# Swapping residues in a minibinder against a Rhodobacterales carrier domain-containing protein

The target is a carrier domain-containing protein from Rhodobacterales.

Target sequence: MKSVRSVVIDALDSTIGIRSNPVFFDALTEGRDIELVALEVDSLTRFETLMQIEEALDIEIDDDEMMAQETLDGLIRYVEALAGRTAEVDA

Starting binder: NNEEEEEEKEIFIERLQELYQKYSKNPDPRIRRKVKRFIIKELKSFLDDEEVEEVMRIMEALAQ

Backbone model:
């Protein structure tokens, strides 16, 4: 089963090529956090990233709440909470 | 100038149309509603209500 971290990073890789950027690749490899503003995504790119995460995890993400996250680790923790909350409700 | 502004709007509408075509037939009704709502919100930032309705009608016809 794919982890939430893998899903989020795969979506960002698909939309902005986060693994192809040496600065971000190094941060990911070293386990360092990334400020989401540094990704310089526009609203369409952010929205598509959100849609890919939702589809992969079968959850619903509020765009405003996603936009409120400041860092990659913060986003991942937020999505983890949603996935756990959704699993409880659907059971 | 007007020509640059119109070209920029057309390019942005084309980006929205591509997004709609990609997700409008998604099996999850939550995803279908969300993409439509997002596109309407973005169109309203530079179009009036009648223009938004016309663009959405065309996008829905093209996604058929």

All structures and outcomes here come from prediction, not from measurement.

## Mutant 1

Problem: What does p.Tyr23Phe, in the binder's first helix, do to the starting design?

Solution: The modelled interface improves, and this mutant becomes the running best. Tyr23 lies against target Glu48 and Met51 and hydrogen-bonds to Glu48. Phenylalanine, lacking the hydroxyl, keeps only Met51, while binder Arg15 gains a hydrogen bond to target Thr45. A purely nonpolar ring may suit the methionine better, though the new bond could also contribute.

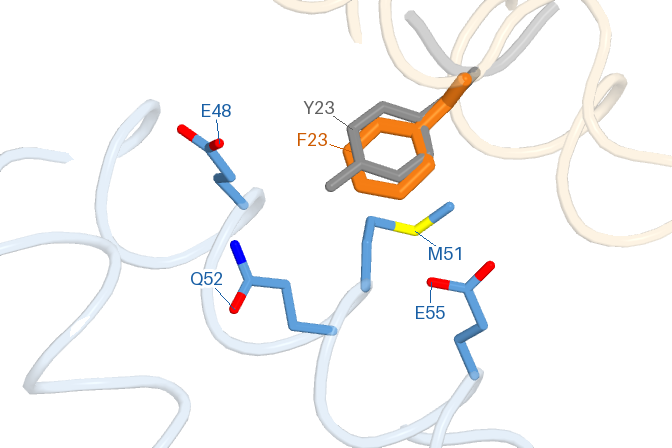
The p.Tyr23Phe swap, old side chain in gray and new in orange, with target Glu48, Met51, Gln52 and Glu55 in blue. Each close-up shows one of several predicted models, with close polar atoms joined by dashes; a bond that most other predictions lack is treated as absent in the text.

## Mutant 2

Problem: How does p.Phe12Ser, earlier in the same helix, compare with the running best?

Solution: It is a poorer predicted binder and is dropped. Phe12 rests on target Leu44, whereas serine makes no lasting contact with the target. The small polar side chain probably leaves part of that hydrophobic leucine uncovered.

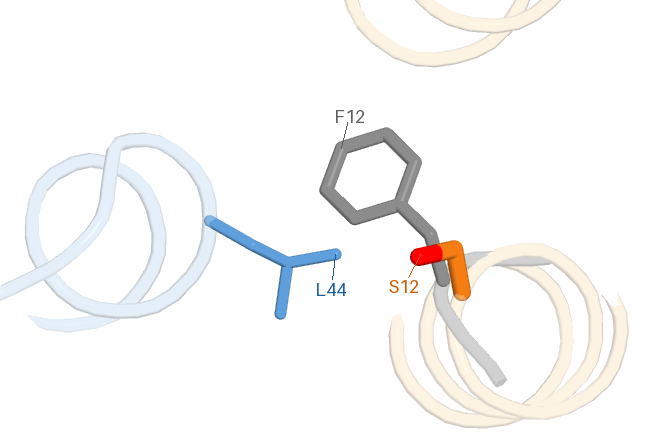
The p.Phe12Ser swap beside target Leu44.

## Mutant 3

Problem: What follows from p.Phe38Asp in the binder's second helix?

Solution: The modelled interface deteriorates sharply, so Phe38 stays. Its ring covers target Leu44 and Phe47. The aspartate mutant cannot be placed reliably on the target, so its contacts are unknown. Burying a carboxylate against these nonpolar residues would probably be costly.

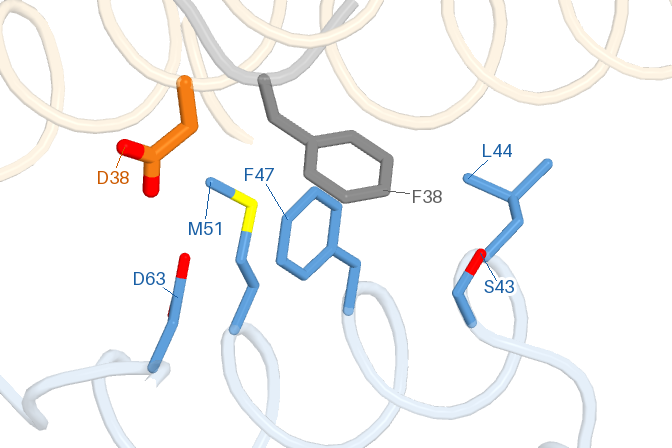
The p.Phe38Asp swap with target Ser43, Leu44, Phe47, Met51 and Asp63.

## Mutant 4

Problem: How does the binder respond to p.Arg15Lys in its first helix?

Solution: The swap is predicted to weaken binding and is not kept. Arg15 forms a salt bridge with target Asp42, hydrogen-bonds to Thr45 and leans on Leu44. Lysine retains only Leu44. Among other shifts, binder Phe12 and Leu16 lose that leucine while Leu19 gains it. Positive charge alone seems insufficient, perhaps because arginine's longer reach and broad guanidinium group are needed to engage both polar partners.

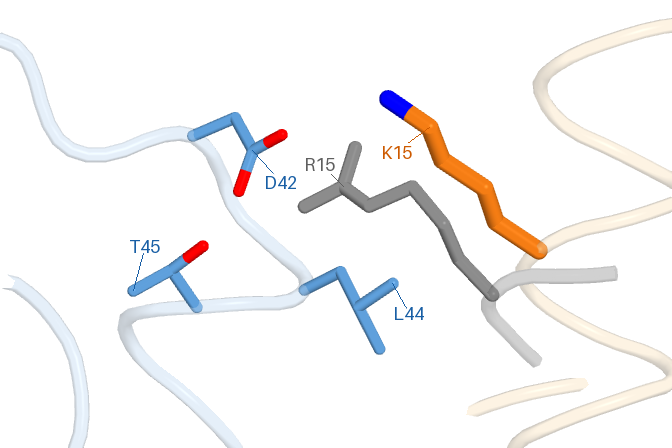
The p.Arg15Lys swap with target Asp42, Leu44 and Thr45.

## Mutant 5

Problem: What is the effect of p.Lys34Ile in the second helix?

Solution: Predicted binding is greatly reduced, and the running best stands. Binder Lys34 lies along target Phe47, Met51 and Glu54, with its amine forming a salt bridge to Glu54 and a hydrogen bond to the Ile61 backbone. With isoleucine, no dependable bound arrangement emerges. A short, branched hydrocarbon cannot make either polar bond, which plausibly explains the loss.

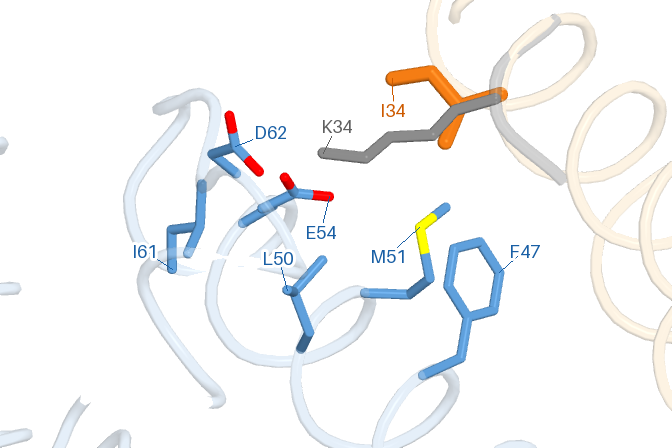
The p.Lys34Ile swap with target Phe47, Leu50, Met51, Glu54, Ile61 and Asp62.

## Mutant 6

Problem: Back in the first helix, how does p.Phe12Leu fare?

Solution: Predicted binding is essentially unchanged, so Phe12 is retained. Leucine only grazes target Leu44, where the ring makes fuller contact. Taken with the serine result, this suggests that a sizeable nonpolar side chain is useful at binder position 12 but need not be aromatic.

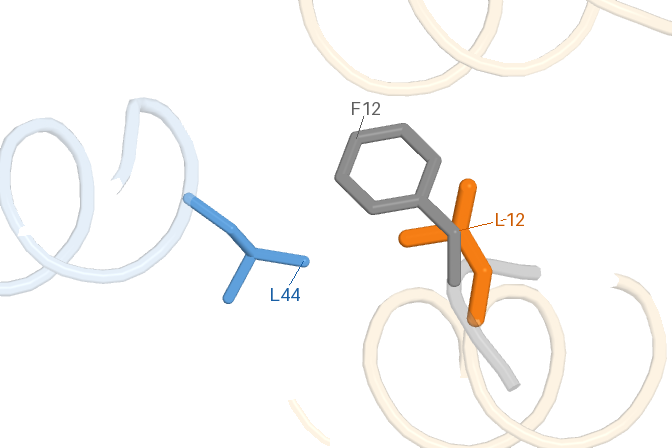
The p.Phe12Leu swap next to target Leu44.

## Mutant 7

Problem: What happens with p.Leu16Lys, one helical turn further along?

Solution: This swap is computed to be highly unfavorable and is discarded. Binder Leu16 is part of the nonpolar group surrounding target Leu44. With lysine, the binder's position on the target becomes uncertain. The likely trouble is a charge introduced into a hydrophobic cluster, even though the target is acidic overall.

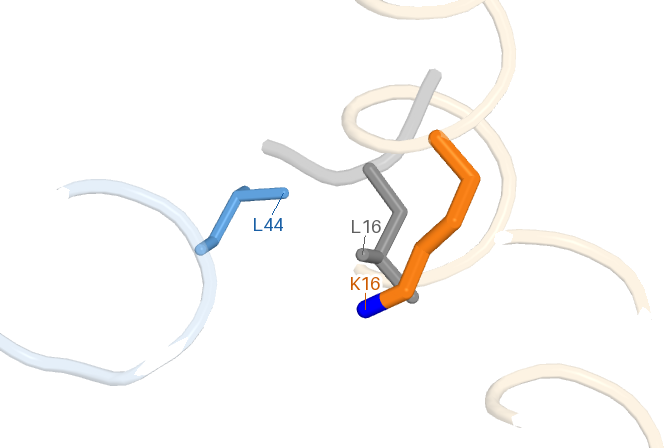
The p.Leu16Lys swap and target Leu44.

## Mutant 8

Problem: What does p.Arg15Asn do in the first helix?

Solution: The mutant is a much poorer predicted binder, and Arg15 stays. Asparagine still meets target Leu44 but engages neither Asp42 nor Thr45. Other losses include the salt bridge from binder Lys22 to target Glu48 and the hydrogen bond from binder Asn26 to target Glu55. A neutral amide appears too short to stand in for arginine, and new contacts from the second helix do not compensate.

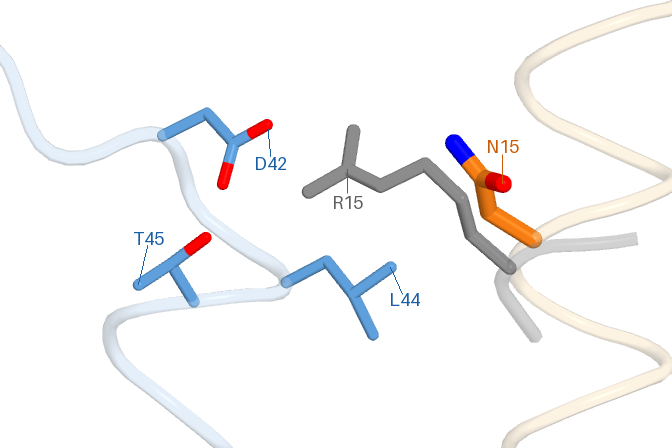
The p.Arg15Asn swap with target Asp42, Leu44 and Thr45.

## Mutant 9

Problem: How does p.Glu42Ile, in the second helix, affect the design?

Solution: The modelled interface is about as good as before, and the swap is not carried forward. Binder Glu42 merely brushes target Ser43, and isoleucine finds no consistent partner. The position seems peripheral, since trading a charge for a hydrocarbon matters so little.

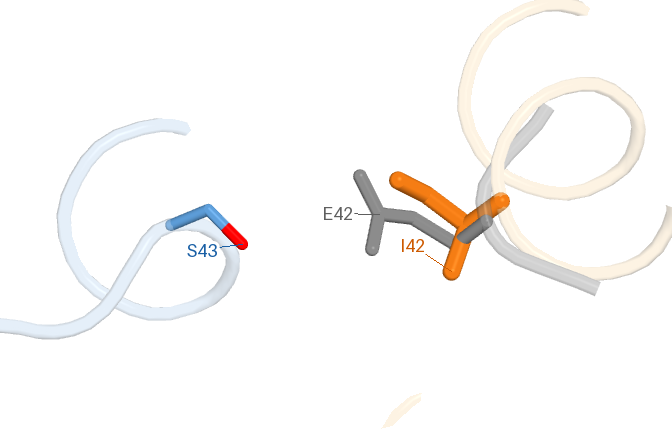
The p.Glu42Ile swap near target Ser43.

## Mutant 10

Problem: What comes of p.Lys34Met in the same helix?

Solution: It is predicted to weaken binding severely, so Lys34 remains. Methionine still touches target Glu54, but the salt bridge, the bond to the Ile61 backbone and the contacts with Phe47 and Met51 disappear. Binder Val35 now reaches Met51, which is not enough. Because methionine resembles lysine in length and flexibility, the result points to the charged amine as the important feature.

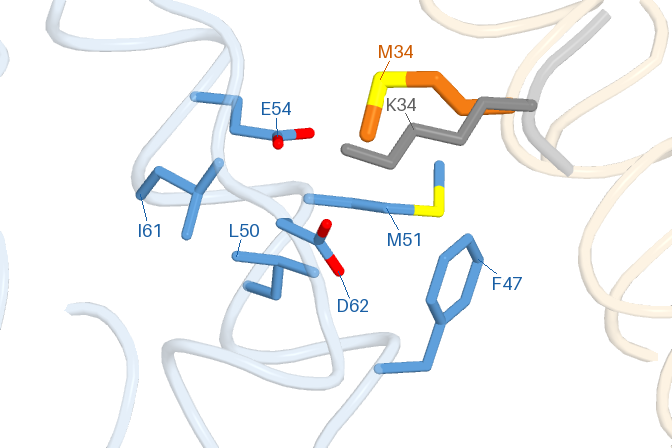
The p.Lys34Met swap with target Phe47, Leu50, Met51, Glu54, Ile61 and Asp62.

## Mutant 11

Problem: Where does the first-helix swap p.Arg15Leu leave the design?

Solution: Predicted binding is strongly reduced, and the mutant is set aside. Leucine keeps the contact with target Leu44 but cannot bond to Asp42 or Thr45. Binder Phe12 and Leu16 slip off Leu44, and binder Lys22 loses target Glu48. New polar links, including a salt bridge from binder Lys41 to target Asp64, do not make up the difference. Arginine's polar bonds may help hold the whole helix in place.

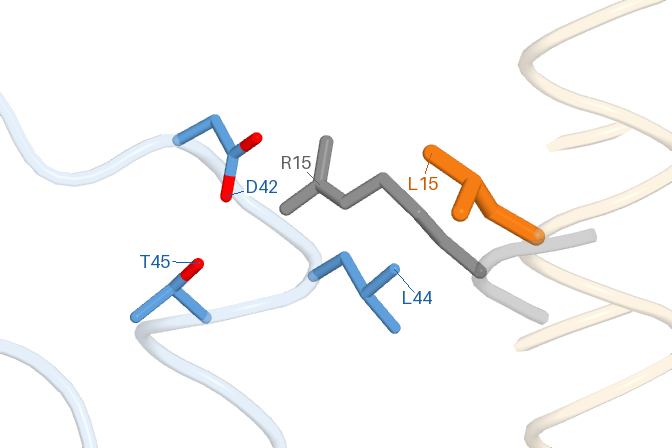
The p.Arg15Leu swap with target Asp42, Leu44 and Thr45.

## Mutant 12

Problem: How does p.Arg15Phe perform at that position?

Solution: The modelled interface deteriorates badly, leaving the running best as it is. No trustworthy placement of the binder is found, so the ring's contacts cannot be described. Phenylalanine offers bulk but nothing to pair with target Asp42 or Thr45, a probable reason for the decline.

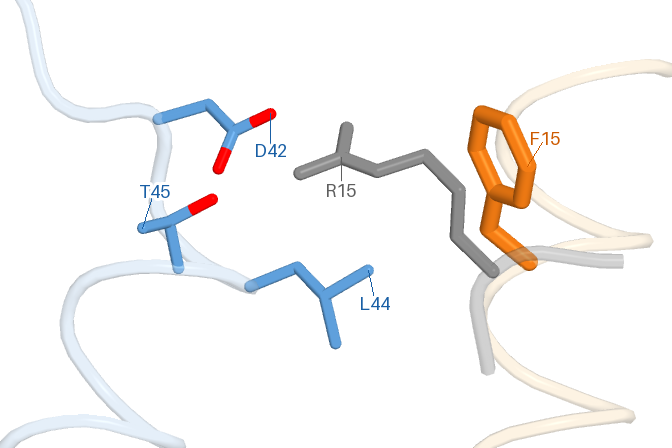
The p.Arg15Phe swap with target Asp42, Leu44 and Thr45.

## Mutant 13

Problem: What is the result of p.Leu19Val in the first helix?

Solution: Predicted binding is more or less unchanged, and Leu19 is kept. The leucine sits against target Phe47 and Glu48, while valine touches Leu44 and Glu48. One hydrophobic partner replaces another, which may be why the smaller side chain is tolerated.

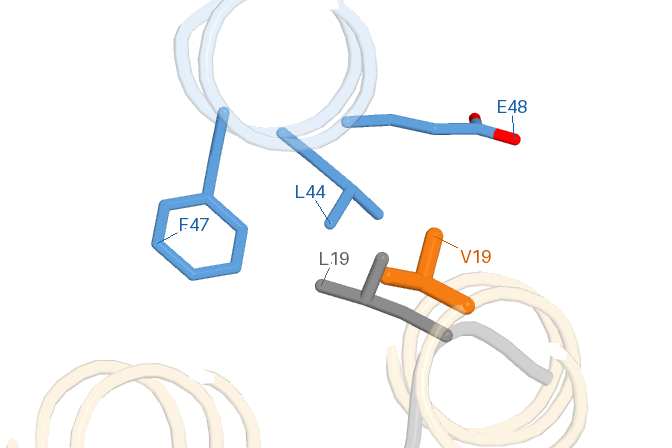
The p.Leu19Val swap with target Leu44, Phe47 and Glu48.

## Mutant 14

Problem: How does p.Arg15Ile, also in the first helix, compare with the running best?

Solution: The swap is computed to be very unfavorable and is not adopted. Isoleucine hardly reaches target Leu44 and loses the bonds to Asp42 and Thr45. Binder Leu16 parts from Leu44, and binder Leu19 and Lys22 from target Glu48, while the second helix gains contacts with target Ser43 and Asp64. As with leucine, the first helix seems to sit less well without arginine's polar bonds.

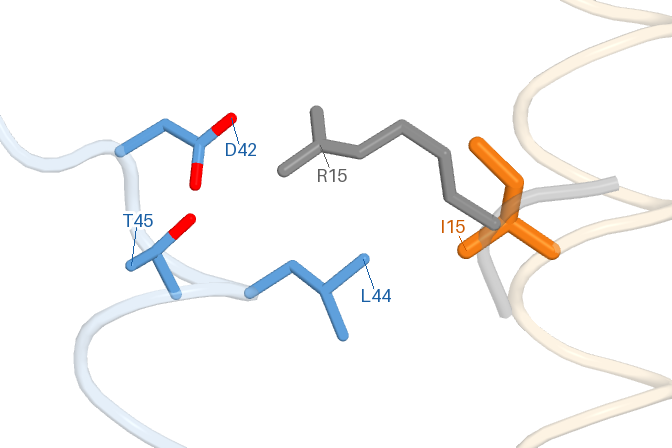
The p.Arg15Ile swap with target Asp42, Leu44 and Thr45.

## Mutant 15

Problem: What does p.Lys34Phe bring to the second helix?

Solution: It gives a far poorer predicted binder, so lysine stays. The bound arrangement is too uncertain to show where the ring goes. Although target Phe47 and Met51 might seem to invite an aromatic neighbor, phenylalanine, like isoleucine and methionine, lacks an amine for Glu54 and the Ile61 backbone. That shared absence is the simplest explanation.

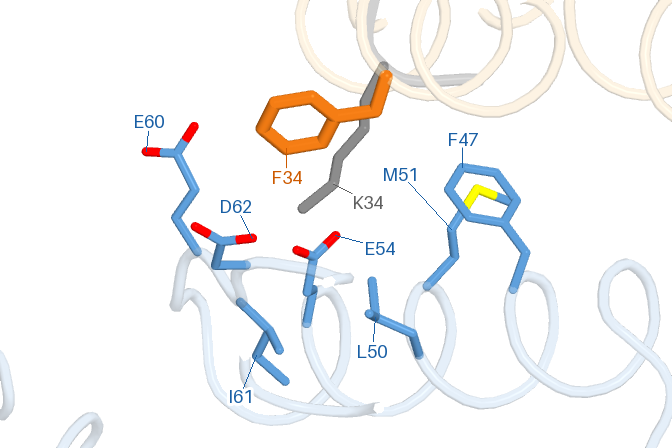
The p.Lys34Phe swap with target Phe47, Leu50, Met51, Glu54, Glu60, Ile61 and Asp62.

## Mutant 16

Problem: What does p.Asp28Ser do in the loop between the binder's helices?

Solution: The swap is predicted to strengthen binding, and this mutant becomes the running best. Binder Asp28 sits near the like-charged target Asp58, whereas neutral serine has no persistent target contact. Binder Arg30 also gives up its salt bridge with Asp58 for one with target Glu54, hydrogen-bonds to the Ile59 backbone and rests against Glu60. The gain may reflect relief of repulsion, the repositioned arginine, or both.

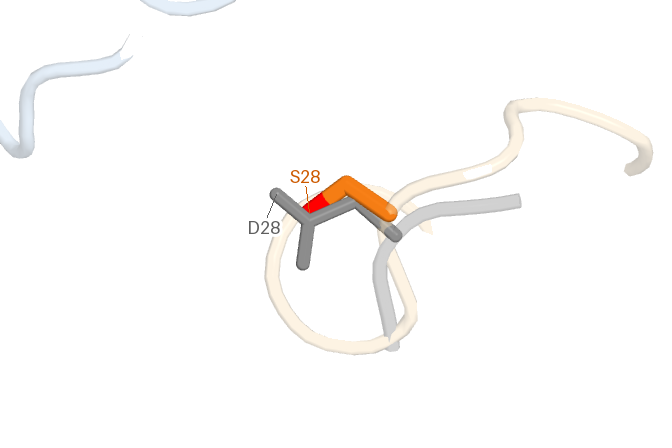
The p.Asp28Ser swap, with no target residue close enough to be drawn.

## What this target wants from a binder

The best design overall carries p.Tyr23Phe + p.Asp28Ser. It is a much better predicted binder than the starting design, and its interface is modelled with confidence.

Final binder: NNEEEEEEKEIFIERLQELYQKFSKNPSPRIRRKVKRFIIKELKSFLDDEEVEEVMRIMEALAQ

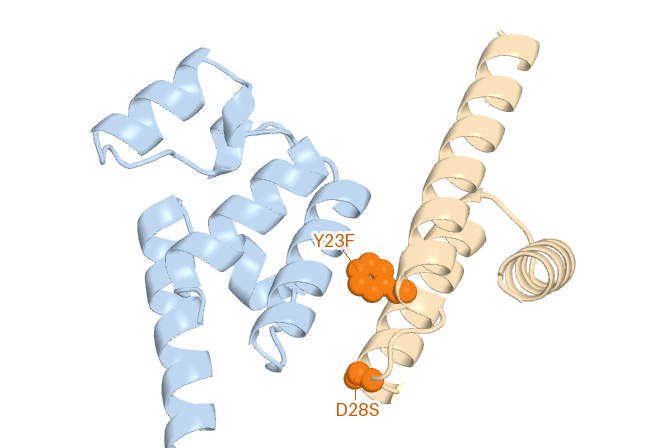
The whole final complex, target in pale blue and binder in pale orange, with side chains that differ from the start as orange spheres.

The predictions favor nonpolar cover for target Leu44, Phe47 and Met51, supplied by binder Phe12, Leu16, Leu19, Phe23, Ile31, Val35 and Phe38. Leucine is tolerated at position 12 and valine at 19, and phenylalanine is preferred to tyrosine at 23.

They also favor specific basic side chains around that patch. Binder position 15 calls for arginine, which reaches target Asp42 and Thr45; even lysine falls short. Position 34 calls for lysine, among the residues tried, to engage target Glu54 and the Ile61 backbone. Binder Lys22, Asn26 and Arg30 add polar links to target Glu48, Glu55 and Glu54, respectively, though none is swapped here.

The changes to avoid, according to the predictions, are lysine at binder position 16, aspartate at 38, serine at 12 and uncharged replacements at 15 or 34. In the loop, neutral serine at 28 is favored over an aspartate facing the target's acidic surface.